# Designing an antibody Fv against a Clostridium nuclease domain protein

The target is the Phage-Barnase-EndoU-ColicinE5/D-RelE like nuclease 3 domain-containing protein from Clostridium.

Target sequence: MLIKDYTEDQIKGLIKIIKDCVCDARYTISLDDNKIENLQFIEEYNINENKRIDILYNIEYTDFCYGLKNMKDGILKNDLYVFCPKRELYNIQGKKELIDIYLKFSIIRNECEEYKVIVSLHKRNKPITYIFRHGTQKLEKEG

Starting heavy (HC) and light (LC) chains, each numbered sequentially: VH: EVKLLESGPGLVAPSESLSITCTISGFSLTDNTVSWIRQPPGKGLEWLGVIYGEGTKDFNSLFKSRLSITRDNSKSQVFLEMDSLQTDDTAMYYCAKEEEDMGMDYWGQGTSVTVSS VL: EIVMTQSPKFMSTSIGDRVNITCKATQNVSDRLTWYQQKPGQSPQALIFLASYQFTGVPARFTGSGSGTDFTLTINNVKSEDLADYFCLQIFQNPDTFGSGTKLEIK

The predicted pose of the binder on its target:
Amino acid sequence: MLIKDYTEDQIKGLIKIIKDCVCDARYTISLDDNKIENLQFIEEYNINENKRIDILYNIEYTDFCYGLKNMKDGILKNDLYVFCPKRELYNIQGKKELIDIYLKFSIIRNECEEYKVIVSLHKRNKPITYIFRHGTQKLEKEG
Amino acid sequence: EVKLLESGPGLVAPSESLSITCTISGFSLTDNTVSWIRQPPGKGLEWLGVIYGEGTKDFNSLFKSRLSITRDNSKSQVFLEMDSLQTDDTAMYYCAKEEEDMGMDYWGQGTSVTVSS
Amino acid sequence: EIVMTQSPKFMSTSIGDRVNITCKATQNVSDRLTWYQQKPGQSPQALIFLASYQFTGVPARFTGSGSGTDFTLTINNVKSEDLADYFCLQIFQNPDTFGSGTKLEIK
Repeated sequence: MLIKDYTEDQIKGLIKIIKDCVCDARYTISLDDNKIENLQFIEEYNINENKRIDILYNIEYTDFCYGLKNMKDGILKNDLYVFCPKRELYNIQGKKELIDIYLKFSIIRNECEEYKVIVSLHKRNKPITYIFRHGTQKLEKEG
Repeated sequence: EVKLLESGPGLVAPSESLSITCTISGFSLTDNTVSWIRQPPGKGLEWLGVIYGEGTKDFNSLFKSRLSITRDNSKSQVFLEMDSLQTDDTAMYYCAKEEEDMGMDYWGQGTSVTVSS
Repeated sequence: EIVMTQSPKFMSTSIGDRVNITCKATQNVSDRLTWYQQKPGQSPQALIFLASYQFTGVPARFTGSGSGTDFTLTINNVKSEDLADYFCLQIFQNPDTFGSGTKLEIK
């Protein structure tokens, strides 16, 4: 189920871990979850490693949406964390677009007790609720 | 505990209007999304429309000209109205709590509507 | 509107078998795919969300896979209580659309 009962300080602490991992190159793009969507996003907006780092390093606690209980195939793993920052990106035709980027983070410890981040990132097309912003998710349709 | 309960007329004559009330408990309508779905006998499910927490709405284009969704937040009720019913509108009608990225996670028990002369 | 087509329409299986139910979308719906079970005379019950994550309380033998246009619900070690109709639902864009349905019968 979705987990929404985080405090600002918990999410700021989480972001610190994510950003440290990004700076130290202790992160990977998920090839298991959302592989097709991740690859399509990377291709559509020419997301090289520098752009990935820029996207990930500039997340803020106000971009946080929800946590996910990671239950797959009857196995409960570490919780997942979803952010949806808005970024200006250029598509492969050179057109500038304002994109909502769905970011899903898994945080694990390696054998050296160091944190490592696995990230899934792709375009979000529906509105989403941000728990540290005012108001509920808004539909794009006006009557 | 999250609960939804539909209440409707049961039998409706052709060309008449349908009104169904969804009474909810365990969550706030102003912070949550309610969707309407129907299921004709022996057939699949059809999404009819939605009302979001802030009050905006969206409808399946196949039904949009005949549908109205409204609510009374103080009574914890959502209302579905459908005009100009025909026999192929006979179905089980459900309201459901829709969760972002998960779909409808809590459903009412449904209310049966038969359109017959 | 996005059309969701399920296969097979009907399936008869034995207790202990492994069953695959597929759902195909007419266009890319990302991972925004939810699987439902509907037992006779009951409302739908959610099984899998975001194509592969289990709802709380769902038995481990129900698993989901796929993304984009092709999705699979797998039921391992089928039990007698798995007699039901199964539906996929895309929530990538409105109108939300359900799959055509799969009826699972137990021999």

All structures and binding outcomes here are computed predictions, with no experimental measurements behind them.

## LC Y53S

The LC Y53S variant is predicted to bind about as tightly as the starting design, our first baseline. In CDR-L2, the tyrosine rests against target Asn70, Lys72 and Leu80, whereas serine hydrogen-bonds to Asn70. The pose shifts, with HC Asp101 engaging target Tyr102 and LC Arg32 leaving it. Gains and losses may cancel, and the baseline stays.

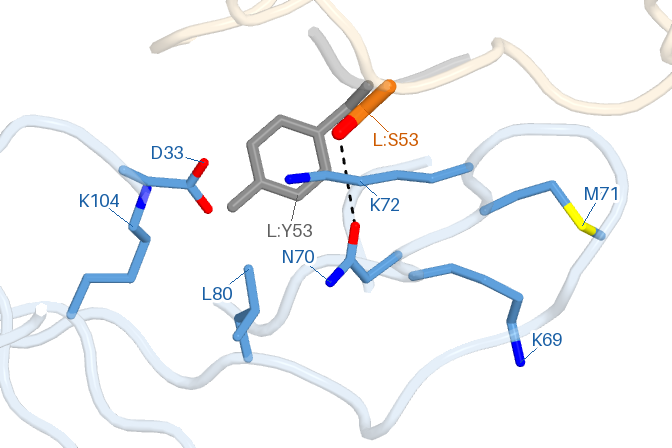
LC Y53S near target Asn70, Lys72 and Leu80, with the old side chain gray, the new one orange and target residues blue. Dashes in these pictures mark polar contacts in a single prediction; some don't hold up in repeat predictions, and the text doesn't count them.

## HC G53R + LC F55L

Against the baseline, HC G53R + LC F55L wins on predicted affinity. In CDR-H2, arginine reaches target Thr129, where glycine makes no lasting contact. In CDR-L2, leucine only grazes target Met1, against which phenylalanine packs. Either replacement could be responsible, and both enter the new baseline.

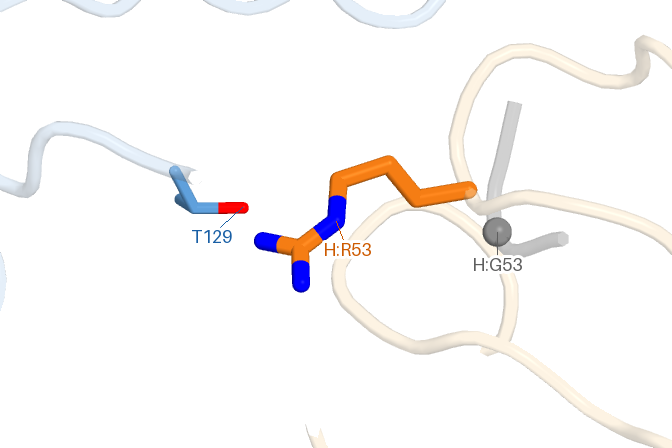
HC G53R beside target Thr129.

## HC E54K

Here HC E54K sharply lowers predicted binding and is not kept. This CDR-H2 glutamate only brushes Lys138, Lys141 and Glu142 in the target's tail. Lysine finds no stable partner, and the pose shifts. Charge reversal near the tail's lysines may be unfavorable, but such faint contacts hardly explain so large a loss.

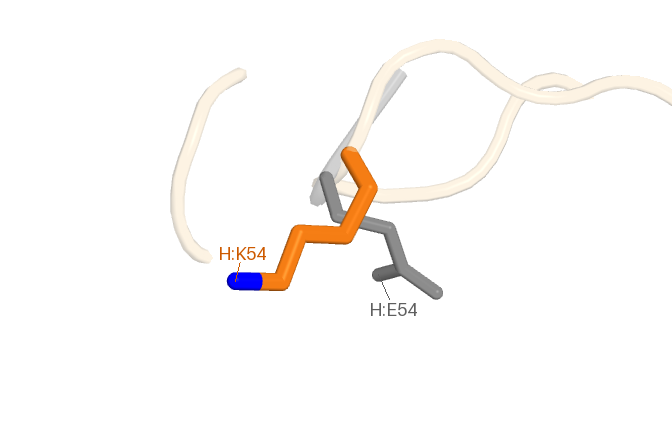
HC E54K, with the old binder laid onto the new pose and no target residue close enough to draw.

## LC I91D

LC I91D leaves the Fv a much weaker binder in the model. The CDR-L3 isoleucine hydrogen-bonds through its backbone to target Lys126, which aspartate scarcely reaches despite its complementary charge. The pose moves, and HC Glu100 loses its hydrogen bonds to target Thr129. Isoleucine probably helps position the loop, and it stays.

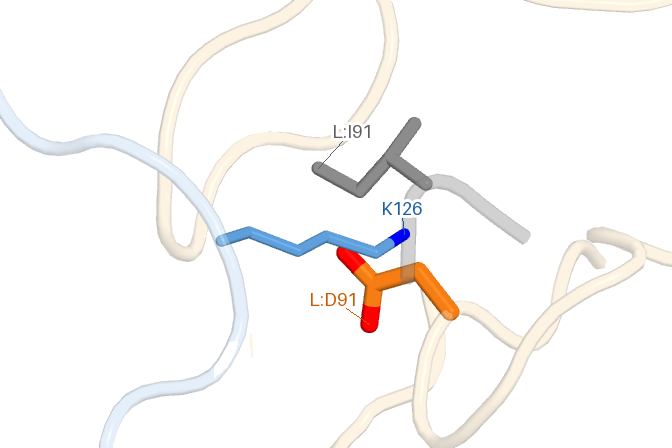
LC I91D beside target Lys126.

## LC S30T + LC F49Y

Modelling LC S30T + LC F49Y suggests essentially unchanged binding. In CDR-L1, threonine trades serine's hydrogen bond to target Glu37 for packing against Glu37 and His122. In the framework, tyrosine trades phenylalanine's packing on target Met1 and Leu68 for a hydrogen bond to the Lys69 backbone. These exchanges may balance, and neither replacement is kept.

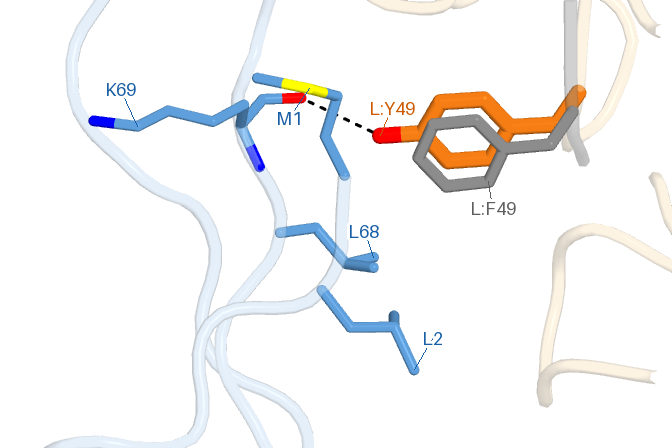
LC F49Y near target Met1, Leu2, Leu68 and Lys69.

## LC S30N

LC S30N appears beneficial to predicted binding and joins the baseline. Asparagine lies against target Glu37 instead of hydrogen-bonding to it as serine does, while HC Glu99 loses its salt bridge to target Lys4. The amide may suit this polar patch, although the contacts alone do not explain the gain.

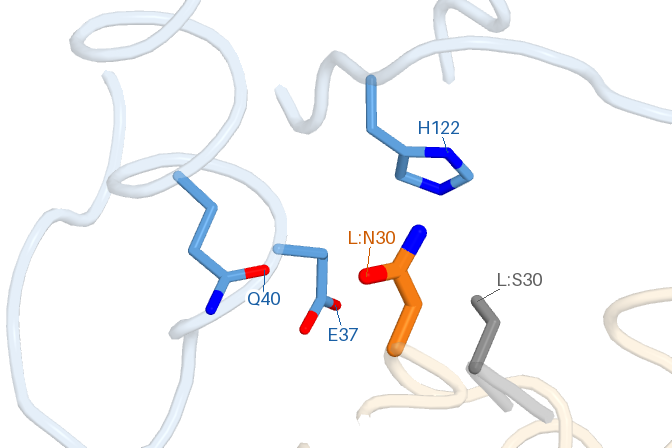
LC S30N near target Glu37, Gln40 and His122.

## HC E54K, revisited

With HC E54K, the complex is predicted to be far less tight than with the current baseline. Glutamate now skims target Gln137 and Glu140, and lysine skims Lys138. The pose shifts again, separating HC Arg53 from target Thr129 and LC Ser67 from target Glu37. Glutamate stays, and may matter more for overall orientation than for direct contact.

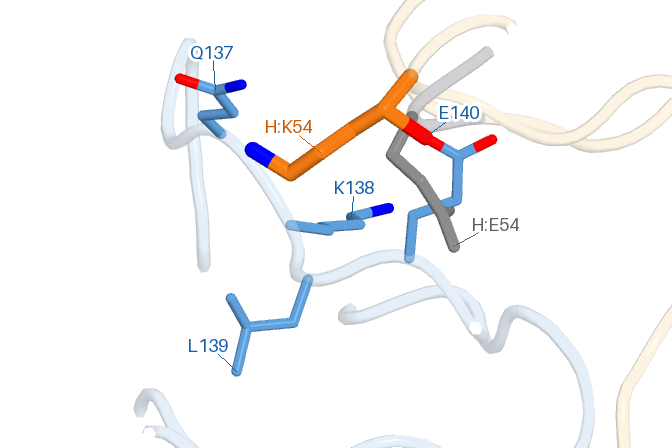
HC E54K near target Gln137, Lys138 and Glu140, with the old binder laid onto the new pose.

## LC N94R

Against the baseline, LC N94R loses heavily on predicted affinity and is dropped. The CDR-L3 asparagine hydrogen-bonds to target Lys126. The arginine variant cannot be placed reliably, so its contacts are unknown. A long, positive side chain plausibly crowds and repels that lysine.

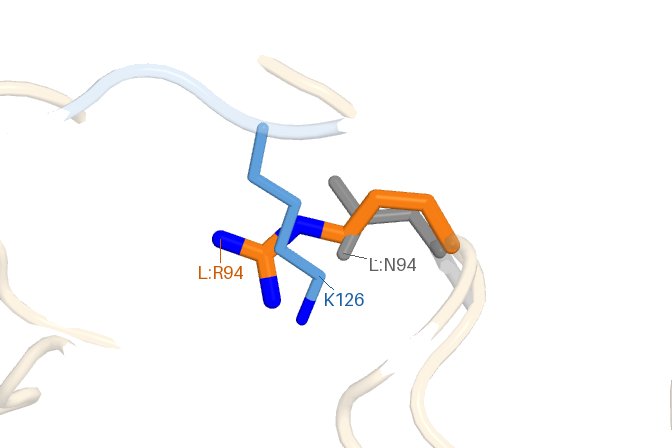
LC N94R near target Lys126, with the variant laid onto the earlier design's pose.

## HC D105Y + LC Y53L

Here HC D105Y + LC Y53L keeps predicted binding about steady, and the baseline stands. In CDR-H3, aspartate is only marginally in touch with target Met1, and tyrosine makes no persistent contact. LC Leu53 sits loosely by target Asn70, Lys72 and Leu80, where the original ring packs. Together with LC Y53S, this suggests the ring is dispensable.

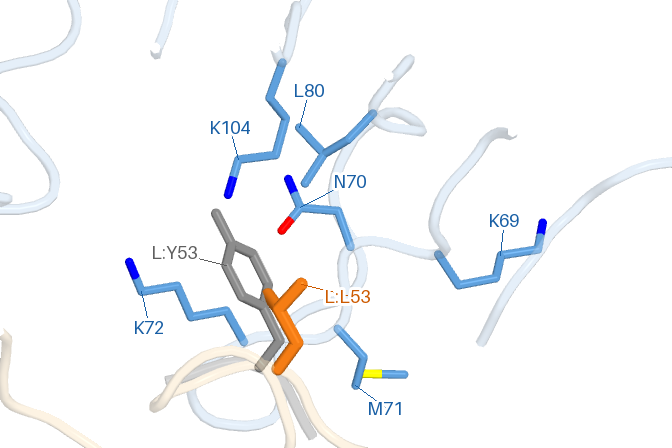
LC Y53L near target Asn70, Lys72 and Leu80.

## HC Y106N + LC L50Y

HC Y106N + LC L50Y makes the Fv a much weaker predicted binder, so neither is kept. Asparagine in CDR-H3 gives up tyrosine's packing on target Met1. In CDR-L2, the new tyrosine packs on target Leu68 and hydrogen-bonds to Tyr102, both of which leucine only brushes. However, HC Asp101 loses Tyr102 and HC Glu100 loses target Tyr66. The added ring may displace CDR-H3, but the replacements cannot be judged separately.

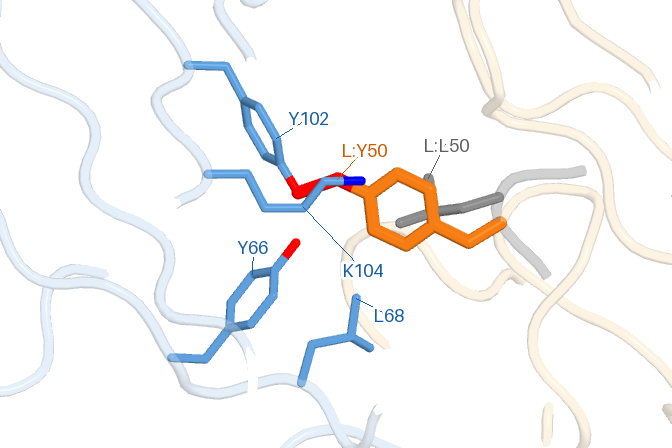
LC L50Y near target Tyr66, Leu68, Tyr102 and Lys104.

## HC E54Y + LC D31R

Modelling HC E54Y + LC D31R suggests far poorer binding, and the baseline holds. HC Tyr54 packs on target Gln137, which glutamate only skims. In CDR-L1, aspartate forms a salt bridge with target Lys104, despite sitting near Glu37. Arginine hydrogen-bonds to target Asn34 but brings positive charge near Lys72 and Lys104. Repulsion is plausible, though losing HC Glu54 could also explain the result.

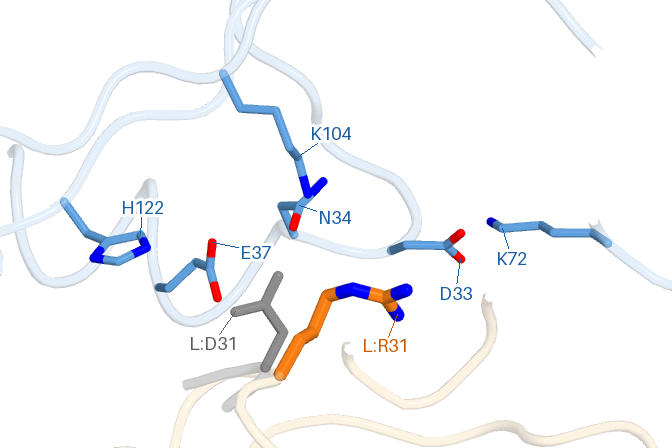
LC D31R near target Asn34, Glu37, Lys72 and Lys104.

## LC R32E

LC R32E appears favorable for predicted binding and enters the baseline. The CDR-L1 arginine packs on target Tyr102 and hydrogen-bonds to His122, but lies near the like-charged Arg124. Glutamate makes only glancing contact with His122 and Arg124. Meanwhile, LC Asn30 hydrogen-bonds to target His122, and the LC Phe92 backbone to target Asn125. Relief of repulsion probably contributes, along with these neighboring bonds.

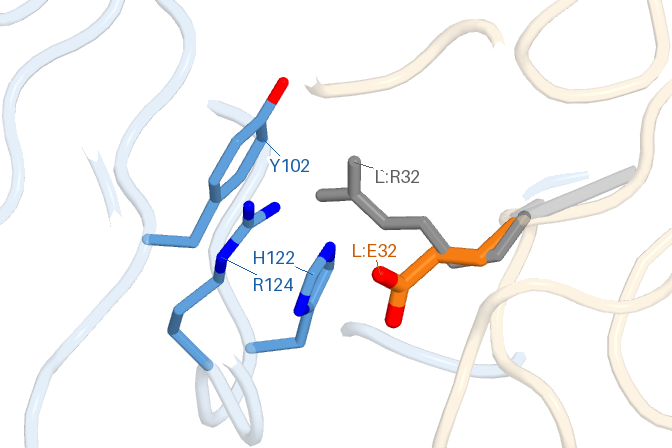
LC R32E near target Tyr102, His122 and Arg124.

## LC Q54M

The LC Q54M variant is expected to bind about as tightly as the baseline and is not adopted. Both side chains pack on target Met71, and the backbone-to-backbone hydrogen bond with it survives. Methionine exchanges a hydrogen bond to the target Gly74 backbone for packing on Asp73. This CDR-L2 position may depend mainly on its backbone.

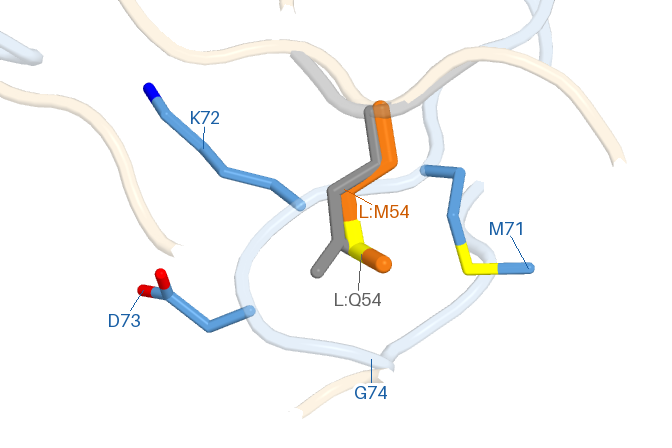
LC Q54M near target Met71, Asp73 and Gly74.

## LC N30H + LC D96E

Against the baseline, LC N30H + LC D96E loses on predicted affinity and is set aside. Histidine retains packing on target Glu37 and His122 but lacks asparagine's hydrogen bond to His122. In CDR-L3, the longer glutamate preserves the salt bridge to target Lys126, while LC Phe92 loses its backbone bond to target Asn125. Either enlargement could disturb the fit.

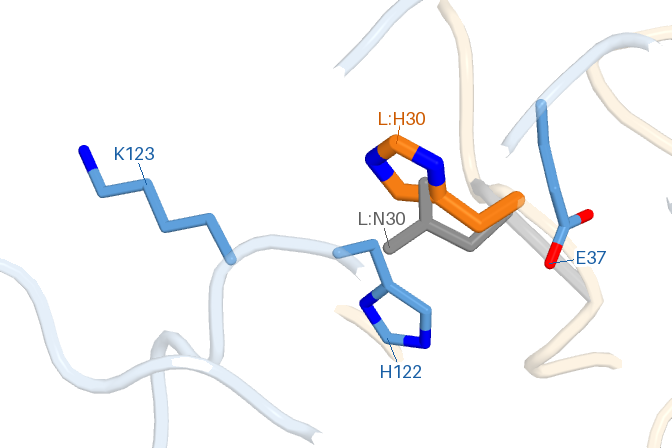
LC N30H near target Glu37, His122 and Lys123.

## HC E98W + HC D101A

Here HC E98W + HC D101A greatly lowers predicted binding, and both CDR-H3 acids stay. Tryptophan merely packs on target Lys126, where glutamate forms a salt bridge. Alanine still touches target Tyr66 but loses aspartate's hydrogen bonds to Tyr66 and Tyr102 and its salt bridge to Arg124. New salt bridges elsewhere, including LC Glu32 with Arg124, apparently cannot compensate. Each replacement's share is unknown.

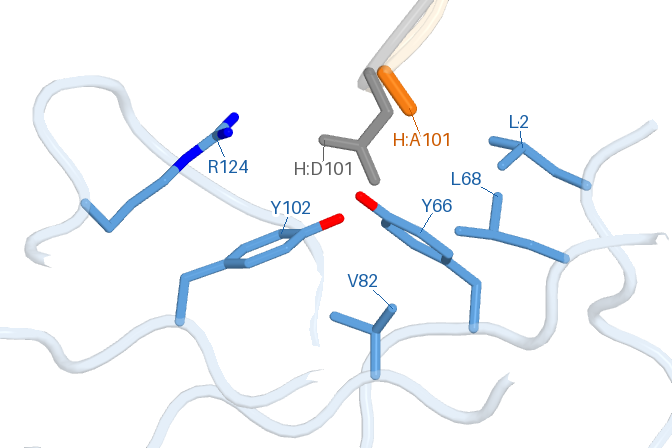
HC D101A near target Tyr66, Tyr102 and Arg124.

## HC R53T

HC R53T leaves the Fv about an equally good binder by prediction, so arginine stays. Threonine loses arginine's hydrogen bond to target Thr129, and HC Glu100 stops packing there. That bond seems dispensable, which cautions against crediting the earlier paired gain to arginine's reach.

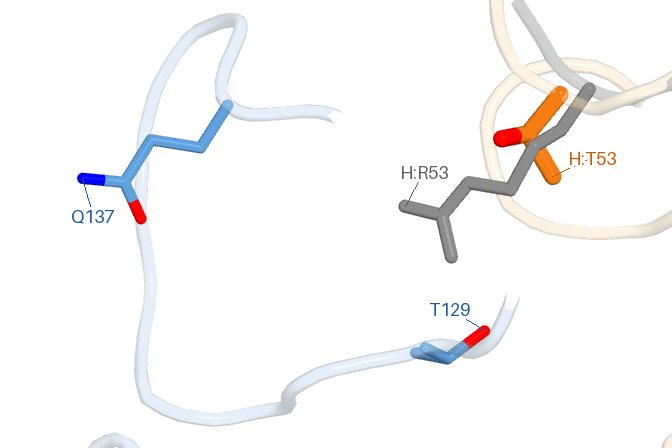
HC R53T near target Thr129 and Gln137.

## The resulting design

The best design carries HC G53R + LC S30N + LC R32E + LC F55L. It is predicted to bind far better than the start, with a confidently modelled interface.

Final sequences: VH: EVKLLESGPGLVAPSESLSITCTISGFSLTDNTVSWIRQPPGKGLEWLGVIYREGTKDFNSLFKSRLSITRDNSKSQVFLEMDSLQTDDTAMYYCAKEEEDMGMDYWGQGTSVTVSS VL: EIVMTQSPKFMSTSIGDRVNITCKATQNVNDELTWYQQKPGQSPQALIFLASYQLTGVPARFTGSGSGTDFTLTINNVKSEDLADYFCLQIFQNPDTFGSGTKLEIK

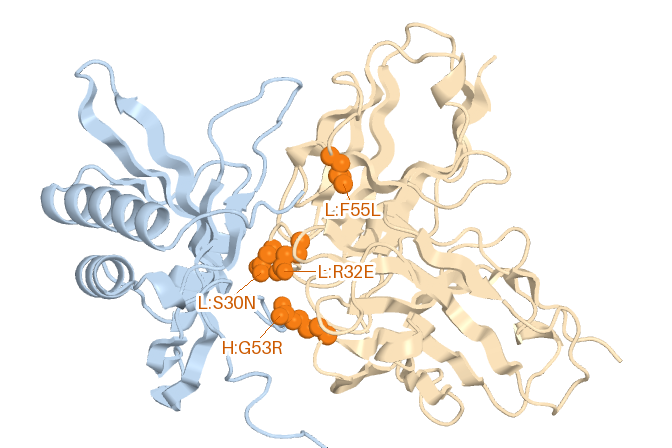
The final complex, with the target pale blue, the binder pale orange and side chains that differ from the start as orange spheres.

## What this target wants from a binder

The predictions favor acidic and polar partners for the target's basic residues. Target Lys126 is held by HC Glu98, LC Asp96, LC Asn94 and the LC Ile91 backbone. HC Asp101 links target Arg124, Tyr66 and Tyr102, while HC Glu100 hydrogen-bonds to target Thr129. CDR-L1 does best with asparagine at position 30, beside target His122, and acids at 31 and 32, near target Lys104 and Arg124.

Nonpolar contact comes from HC Met102 on target Met1 and Leu2. LC positions 53 and 54 tolerate the side chains tried, with the backbone at 54 bonding to target Met71. HC position 53 accepts threonine as well as arginine.

The predictions favor keeping HC Glu54 despite its sparse contacts, and avoiding positive charge there or at LC positions 32 and 94. Arginine at LC 31 and tyrosine at LC 50 are suspect, though tested only in pairs. Complementary charge alone is not enough: LC Asp91 fares poorly even beside target Lys126.